Target, a putative ATP-dependent zinc protease domain-containing protein: MDKKVIGRVDVVNFPKLNLNEISIKIDTGAYTSSIHCKDIEEVDGVLKCKFLDDTHPNYNGKEFSFTNYDVVYVRSSNGQVDVRYSIDSNIKIFNKVYKISLSLSSRDDMRYPVLIGRKFLTKKFIVDTEFSNLSFEATSQENTKDVSSEIL

Starting minibinder: QESEEEDEDSPKFYIFEDDDGNERIYISNSNPSRFAKELLRAVREWKAAGLSGDELMKRITERMQAFVKDNPGAVLSEEEPEEDEEEEEEQ

Modelled complex:
Amino acid sequence: MDKKVIGRVDVVNFPKLNLNEISIKIDTGAYTSSIHCKDIEEVDGVLKCKFLDDTHPNYNGKEFSFTNYDVVYVRSSNGQVDVRYSIDSNIKIFNKVYKISLSLSSRDDMRYPVLIGRKFLTKKFIVDTEFSNLSFEATSQENTKDVSSEIL
Amino acid sequence: QESEEEDEDSPKFYIFEDDDGNERIYISNSNPSRFAKELLRAVREWKAAGLSGDELMKRITERMQAFVKDNPGAVLSEEEPEEDEEEEEEQ
């Protein structure tokens, strides 16, 4: 299976979350992928959140509720233990839809609400930090393959 | 058959170290598990009490091991949970 080259940042869609043209950052320093959320709350087994926040043009204020999610306790090298919630979703990138686990993050990164980690990248992509928006541009360039080989 | 769908599907527990050296305790099927909810509350209390990360992970592991011992349907793995690969684009 040929790996695709992915740059340091891109613009992609998350179909199950109805999020389109979302800026992502490729973060090989992170194991798990994450998405910025507001109002993350778990009450009696129901996990609720709103994806992104009102500083993002794609924010719609929709509250999602999950009854199927995972809890992850992570002890990093700095000695702290973080409690994280993870959901299963999908991502459309290079015109393909992949399954992806997304950790819900309350961190505010106004430029890149989604970070893509090594868990997703492994076996699928080669990261080349010289480039950006390779998936977004490849989608646009599919319409430039016209009859340019008439010399035959 | 409500009891076979929820009560008999015990949480699956995974304890592993990722390739950055971070220890992860992953609990799948966390809802509606009473154990997982009670554990989460205990972890919050322990963090508020100032326990170190090593002590937190030790206590979480001990609670999980005790649960597995008392609940034969529960599964504990020292390997990373399997990840779904590619989802085909379709209707």

The binder's second strand pairs with the target strand spanning V71 to R75, and both binder helices pack against the target around Y73 and V81. An acidic binder tail runs past target Y31, K119 and K99. All structures and outcomes here are model predictions, not measurements.

## Variant 1: Y26F

The Y26F variant is predicted to keep the affinity of the starting design, which remains the running best. This second-strand residue loses its hydrogen bond to target D70 but still packs against D70 and V72, so the hydroxyl appears dispensable.

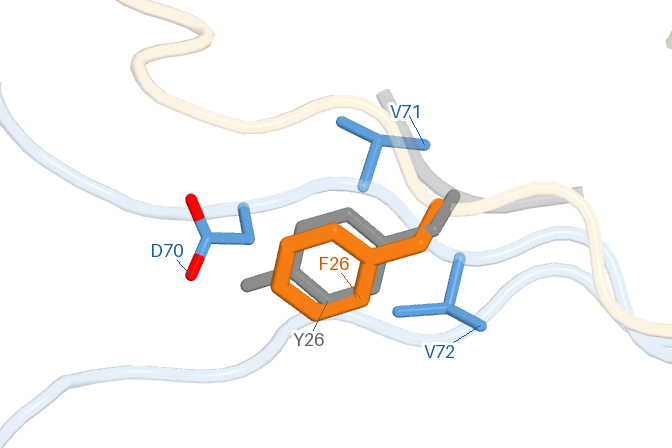
Y26F beside target D70, V71 and V72, with the old side chain gray, the new one orange and target residues blue. The close-ups each come from a single predicted structure, whose polar contacts are dashed; the text follows the consensus of the predictions, so the two can differ.

## Variant 2: E89R

E89R is classed as neutral for predicted affinity and is not kept. The tail glutamate only grazes target V97, and arginine finds no stable partner, which may explain why reversing the charge matters little.

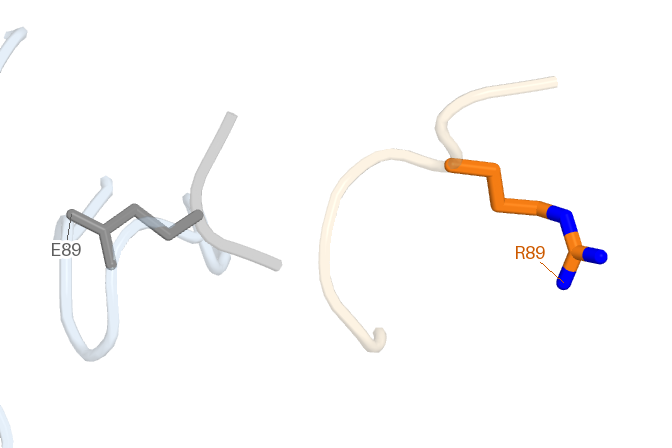
E89R, with the old binder overlaid on the new pose and no target residue near enough to draw.

## Variant 3: F16L

Of the running best and F16L, the running best is the better predicted binder. The first-strand phenylalanine brushes target Y31, whereas the shorter leucine holds no steady contact. Binder Y26 also stops packing on target D70.

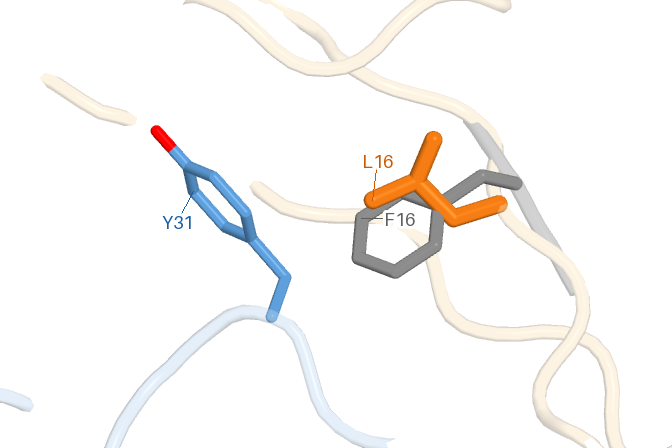
F16L near target Y31, with the old binder overlaid on the new pose.

## Variant 4: I60V

Against the running best, I60V likely ties on modelled binding and is not kept. Removing a methyl group from this second-helix residue leaves it scarcely reaching target Y73. Other binder residues surrounding that ring may make the loss tolerable.

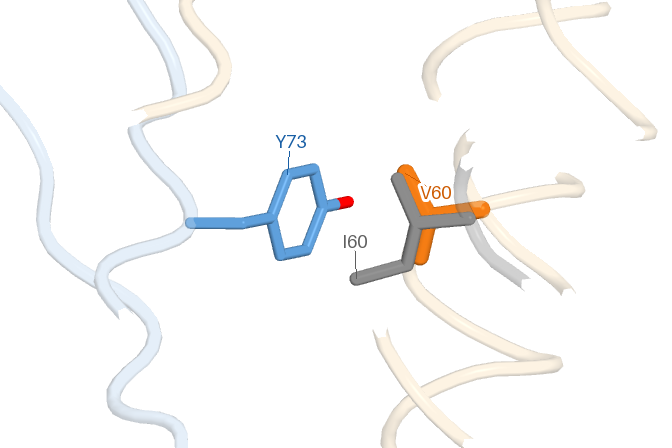
I60V beside target Y73.

## Variant 5: I27V

The I27V variant is expected to gain affinity and becomes the running best. Valine retains the second strand's backbone hydrogen bond to target V71 and its packing on Y73. In the following loop, binder N29 gains hydrogen bonds and packing with target Y69, while binder N31 leaves target G45 and binder Y26 loses its hydrogen bond to target D70. The smaller side chain may let the strand pairing extend.

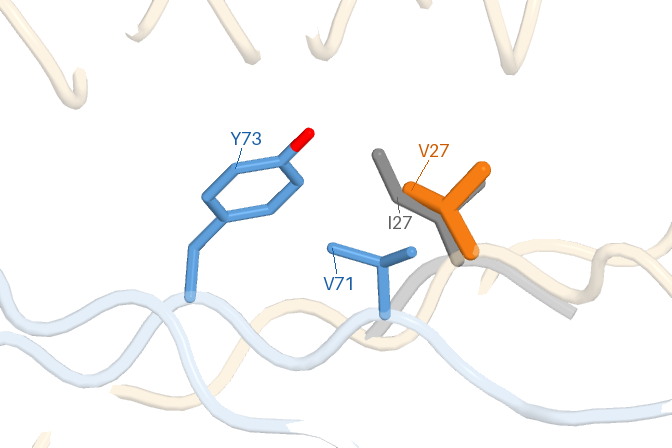
I27V beside target V71 and Y73.

## Variant 6: D18Q

D18Q is classed as reducing predicted affinity. The first-strand aspartate packs on target Y31, which glutamine hardly reaches. Binder D20 loses its salt bridge to target R118, and binder N29 its hydrogen bonds to target Y69. A short acidic residue may better position the turn beside R118.

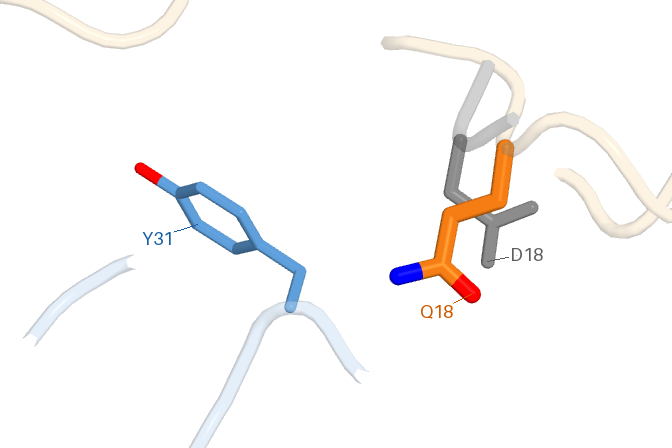
D18Q near target Y31, with the old binder overlaid on the new pose.

## Variant 7: V43I

Between the running best and V43I, the prediction favors the running best by a wide margin. This first-helix residue still packs on target Y73, but binder I25 no longer does, and binder R44 and K47 lose hydrogen bonds to target Y85 and V81. The extra methyl group probably crowds a tight space and displaces the helix.

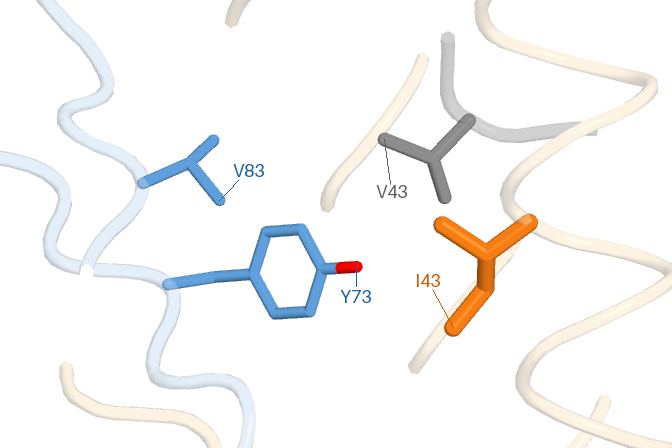
V43I beside target Y73 and V83.

## Variant 8: E80W

Against the running best, E80W likely loses on modelled binding. The tail glutamate forms a hydrogen bond with target Y31 and a salt bridge with K119. Tryptophan packs against both but makes neither bond, suggesting that bulk cannot replace the carboxylate.

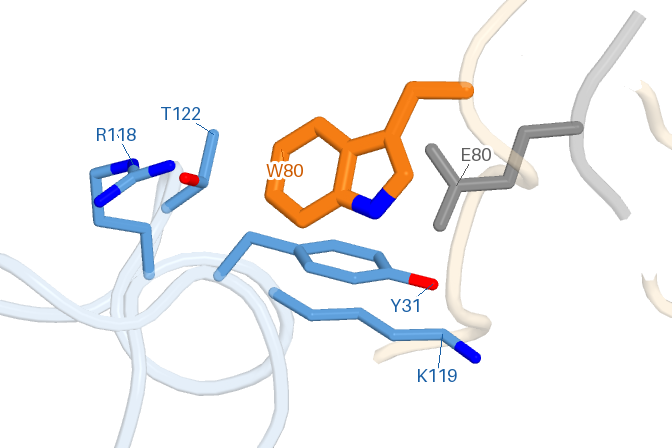
E80W among target Y31, R118, K119 and T122.

## Variant 9: R44K

The R44K variant is predicted to match the affinity of the running best and is not kept. Lysine preserves the first helix's salt bridge to target E42 and exchanges a hydrogen bond to Y85 for one to the E42 backbone. Although binder N29 leaves target Y69, either positive side chain seems adequate.

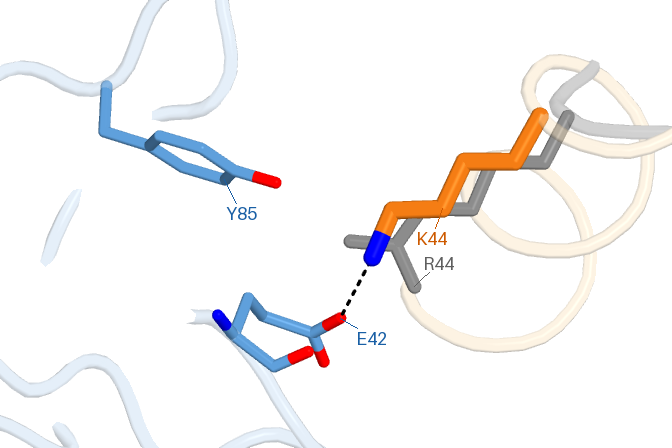
R44K beside target E42 and Y85.

## Variant 10: D84G

D84G is classed as enhancing predicted affinity and joins I27V in the running best. By this stage the tail aspartate only skims target K99. Glycine forms a backbone hydrogen bond with K99, as does binder E85, and binder E83 packs on target I100 and F120. Glycine's flexibility plausibly lets the tail lie along this target strand, outweighing the lost salt bridge between binder R44 and target E42.

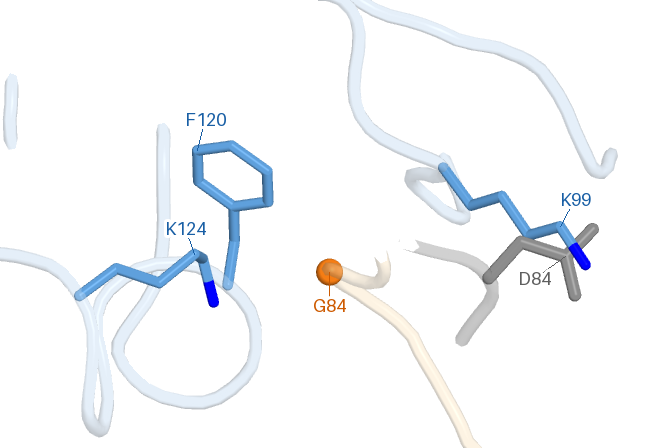
D84G near target K99, F120 and K124, with the old binder overlaid on the new pose.

## Variant 11: Y26R

Of the running best and Y26R, neither is predicted to bind better, so tyrosine stays. Arginine keeps the packing on target D70 and V72, adding salt bridges to D70 and D88 and a hydrogen bond to S101. Its proximity to the positive target K119, and weakened contact between binder N29 and target Y69, may cancel these gains.

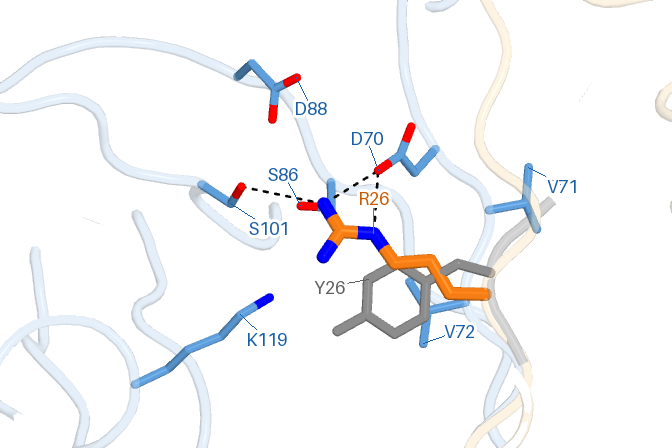
Y26R among target D70, V72, D88, S101 and K119.

## Variant 12: N22D

Against the running best, N22D likely wins on modelled binding and is carried forward with I27V+D84G. Both side chains pack on target S76 from the start of the second strand, and the only new contact is distant, between binder E87 and target V97. The contacts do not explain the gain, although negative charge may suit the region near target R75.

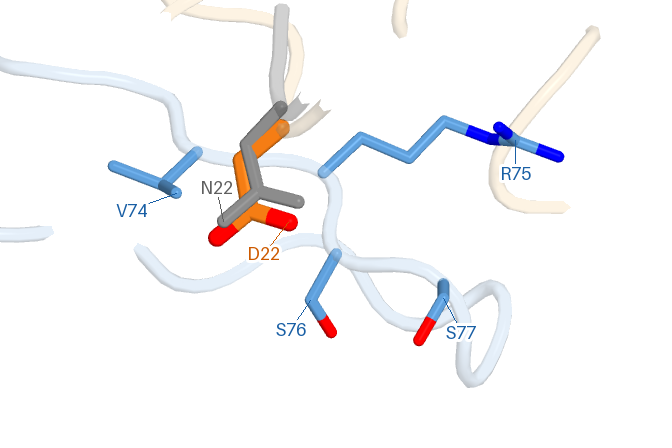
N22D beside target V74, R75, S76 and S77.

## Variant 13: G84Q

The G84Q variant is expected to lose affinity. The tail's backbone hydrogen bond from this position to target K99 disappears, leaving glutamine in marginal contact with Y98, and binder P81 loses its bond to target K119. Both aspartate and glutamine trail glycine, suggesting that a side chain here hinders the pairing.

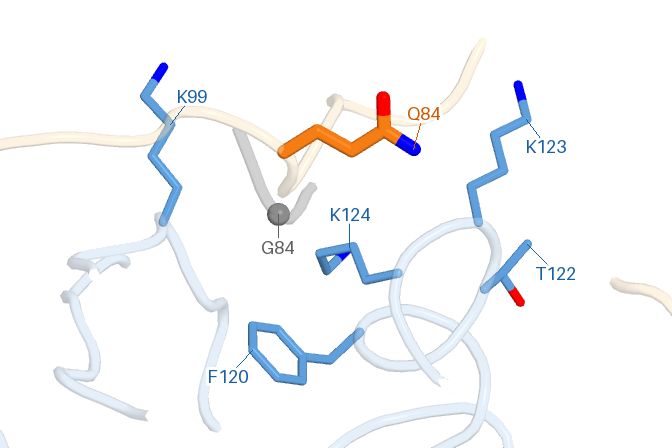
G84Q near target K99, F120, T122, K123 and K124.

## Variant 14: P81E

P81E is classed as sharply reducing predicted affinity. The backbone of this tail proline hydrogen-bonds to target K119, whereas glutamate makes little contact despite its complementary charge. A new salt bridge from binder E82 to target K123 does not compensate. Proline's rigidity probably helps hold the tail in place.

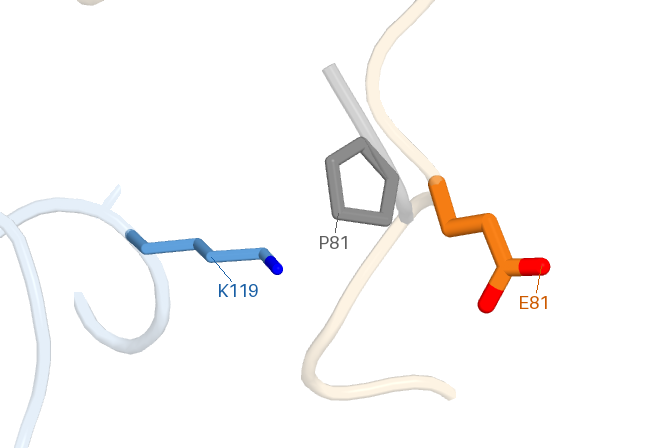
P81E beside target K119.

## Variant 15: F16M

Of the running best and F16M, the stronger predicted binder is the running best. Phenylalanine now packs on target Y31, and so does methionine, but binder N29 loses a hydrogen bond to target Y69 and binder L40 leaves target V83. The local contacts give no clear cause, though this result and F16L together suggest a preference for an aromatic ring.

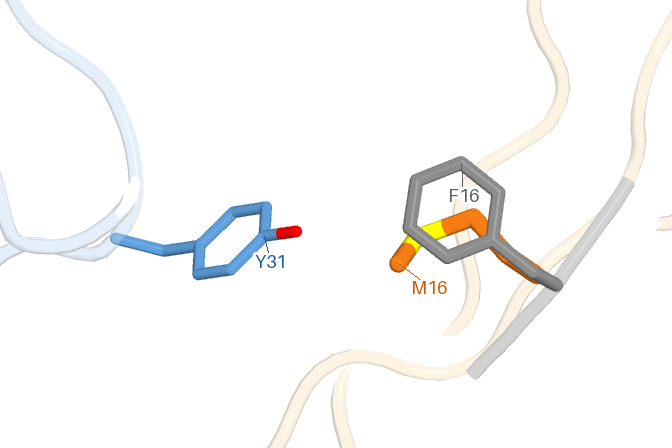
F16M beside target Y31.

## Variant 16: L39M

Against the running best, L39M likely ties on modelled binding and is not kept. Methionine preserves this first-helix contact with target Y73, although binder L40 stops packing on target Y73 and V83. Either hydrophobic side chain appears to fit.

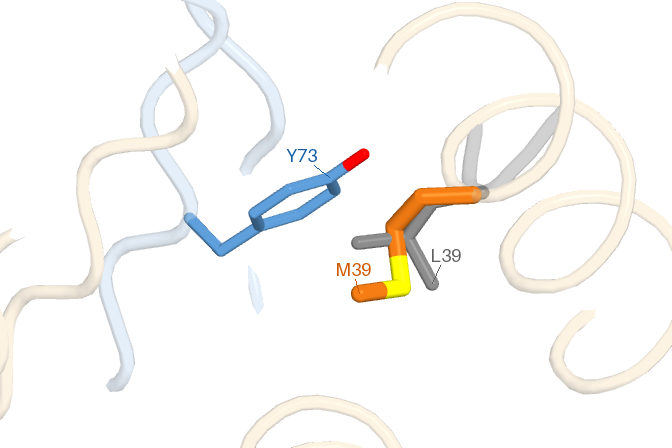
L39M beside target Y73.

## The final design

The best design overall is N22D+I27V+D84G. Its interface is confidently modelled, and it is predicted to bind far better than the starting design.

Final sequence: QESEEEDEDSPKFYIFEDDDGDERIYVSNSNPSRFAKELLRAVREWKAAGLSGDELMKRITERMQAFVKDNPGAVLSEEEPEEGEEEEEEQ

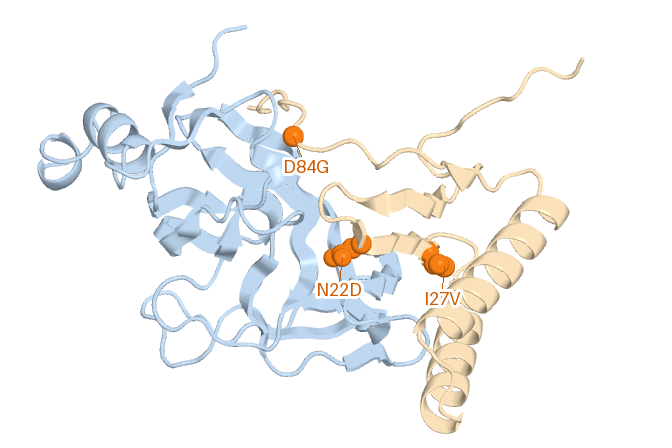
The final complex, with the target pale blue, the binder pale orange and side chains that differ from the start as orange spheres.

## What the predictions favor

The predictions favor a binder strand whose E23, I25 and V27 pair with target R75, Y73 and V71, extended by binder N29 against target Y69. Hydrophobic binder residues I25, V27, L39, L40, V43 and I60 surround target Y73, and size matters: valine outperforms isoleucine at 27 and especially at 43, while 39 and 60 tolerate conservative changes.

Near target Y31, the binder does best with phenylalanine at 16, aspartate at 18 and glutamate at 80. Binder D19 and D20 meet target R118, and aspartate is preferred to asparagine at binder position 22. The tail favors proline at 81 and glycine at 84, which appear to support backbone bonds to target K119 and K99.

The substitutions tried at binder positions 26, 44 and 89 make little difference, even when they add salt bridges. The predictions argue against extra bulk at 43, leucine or methionine at 16, glutamine at 18, tryptophan at 80, and trading the tail's proline or glycine for a long polar side chain.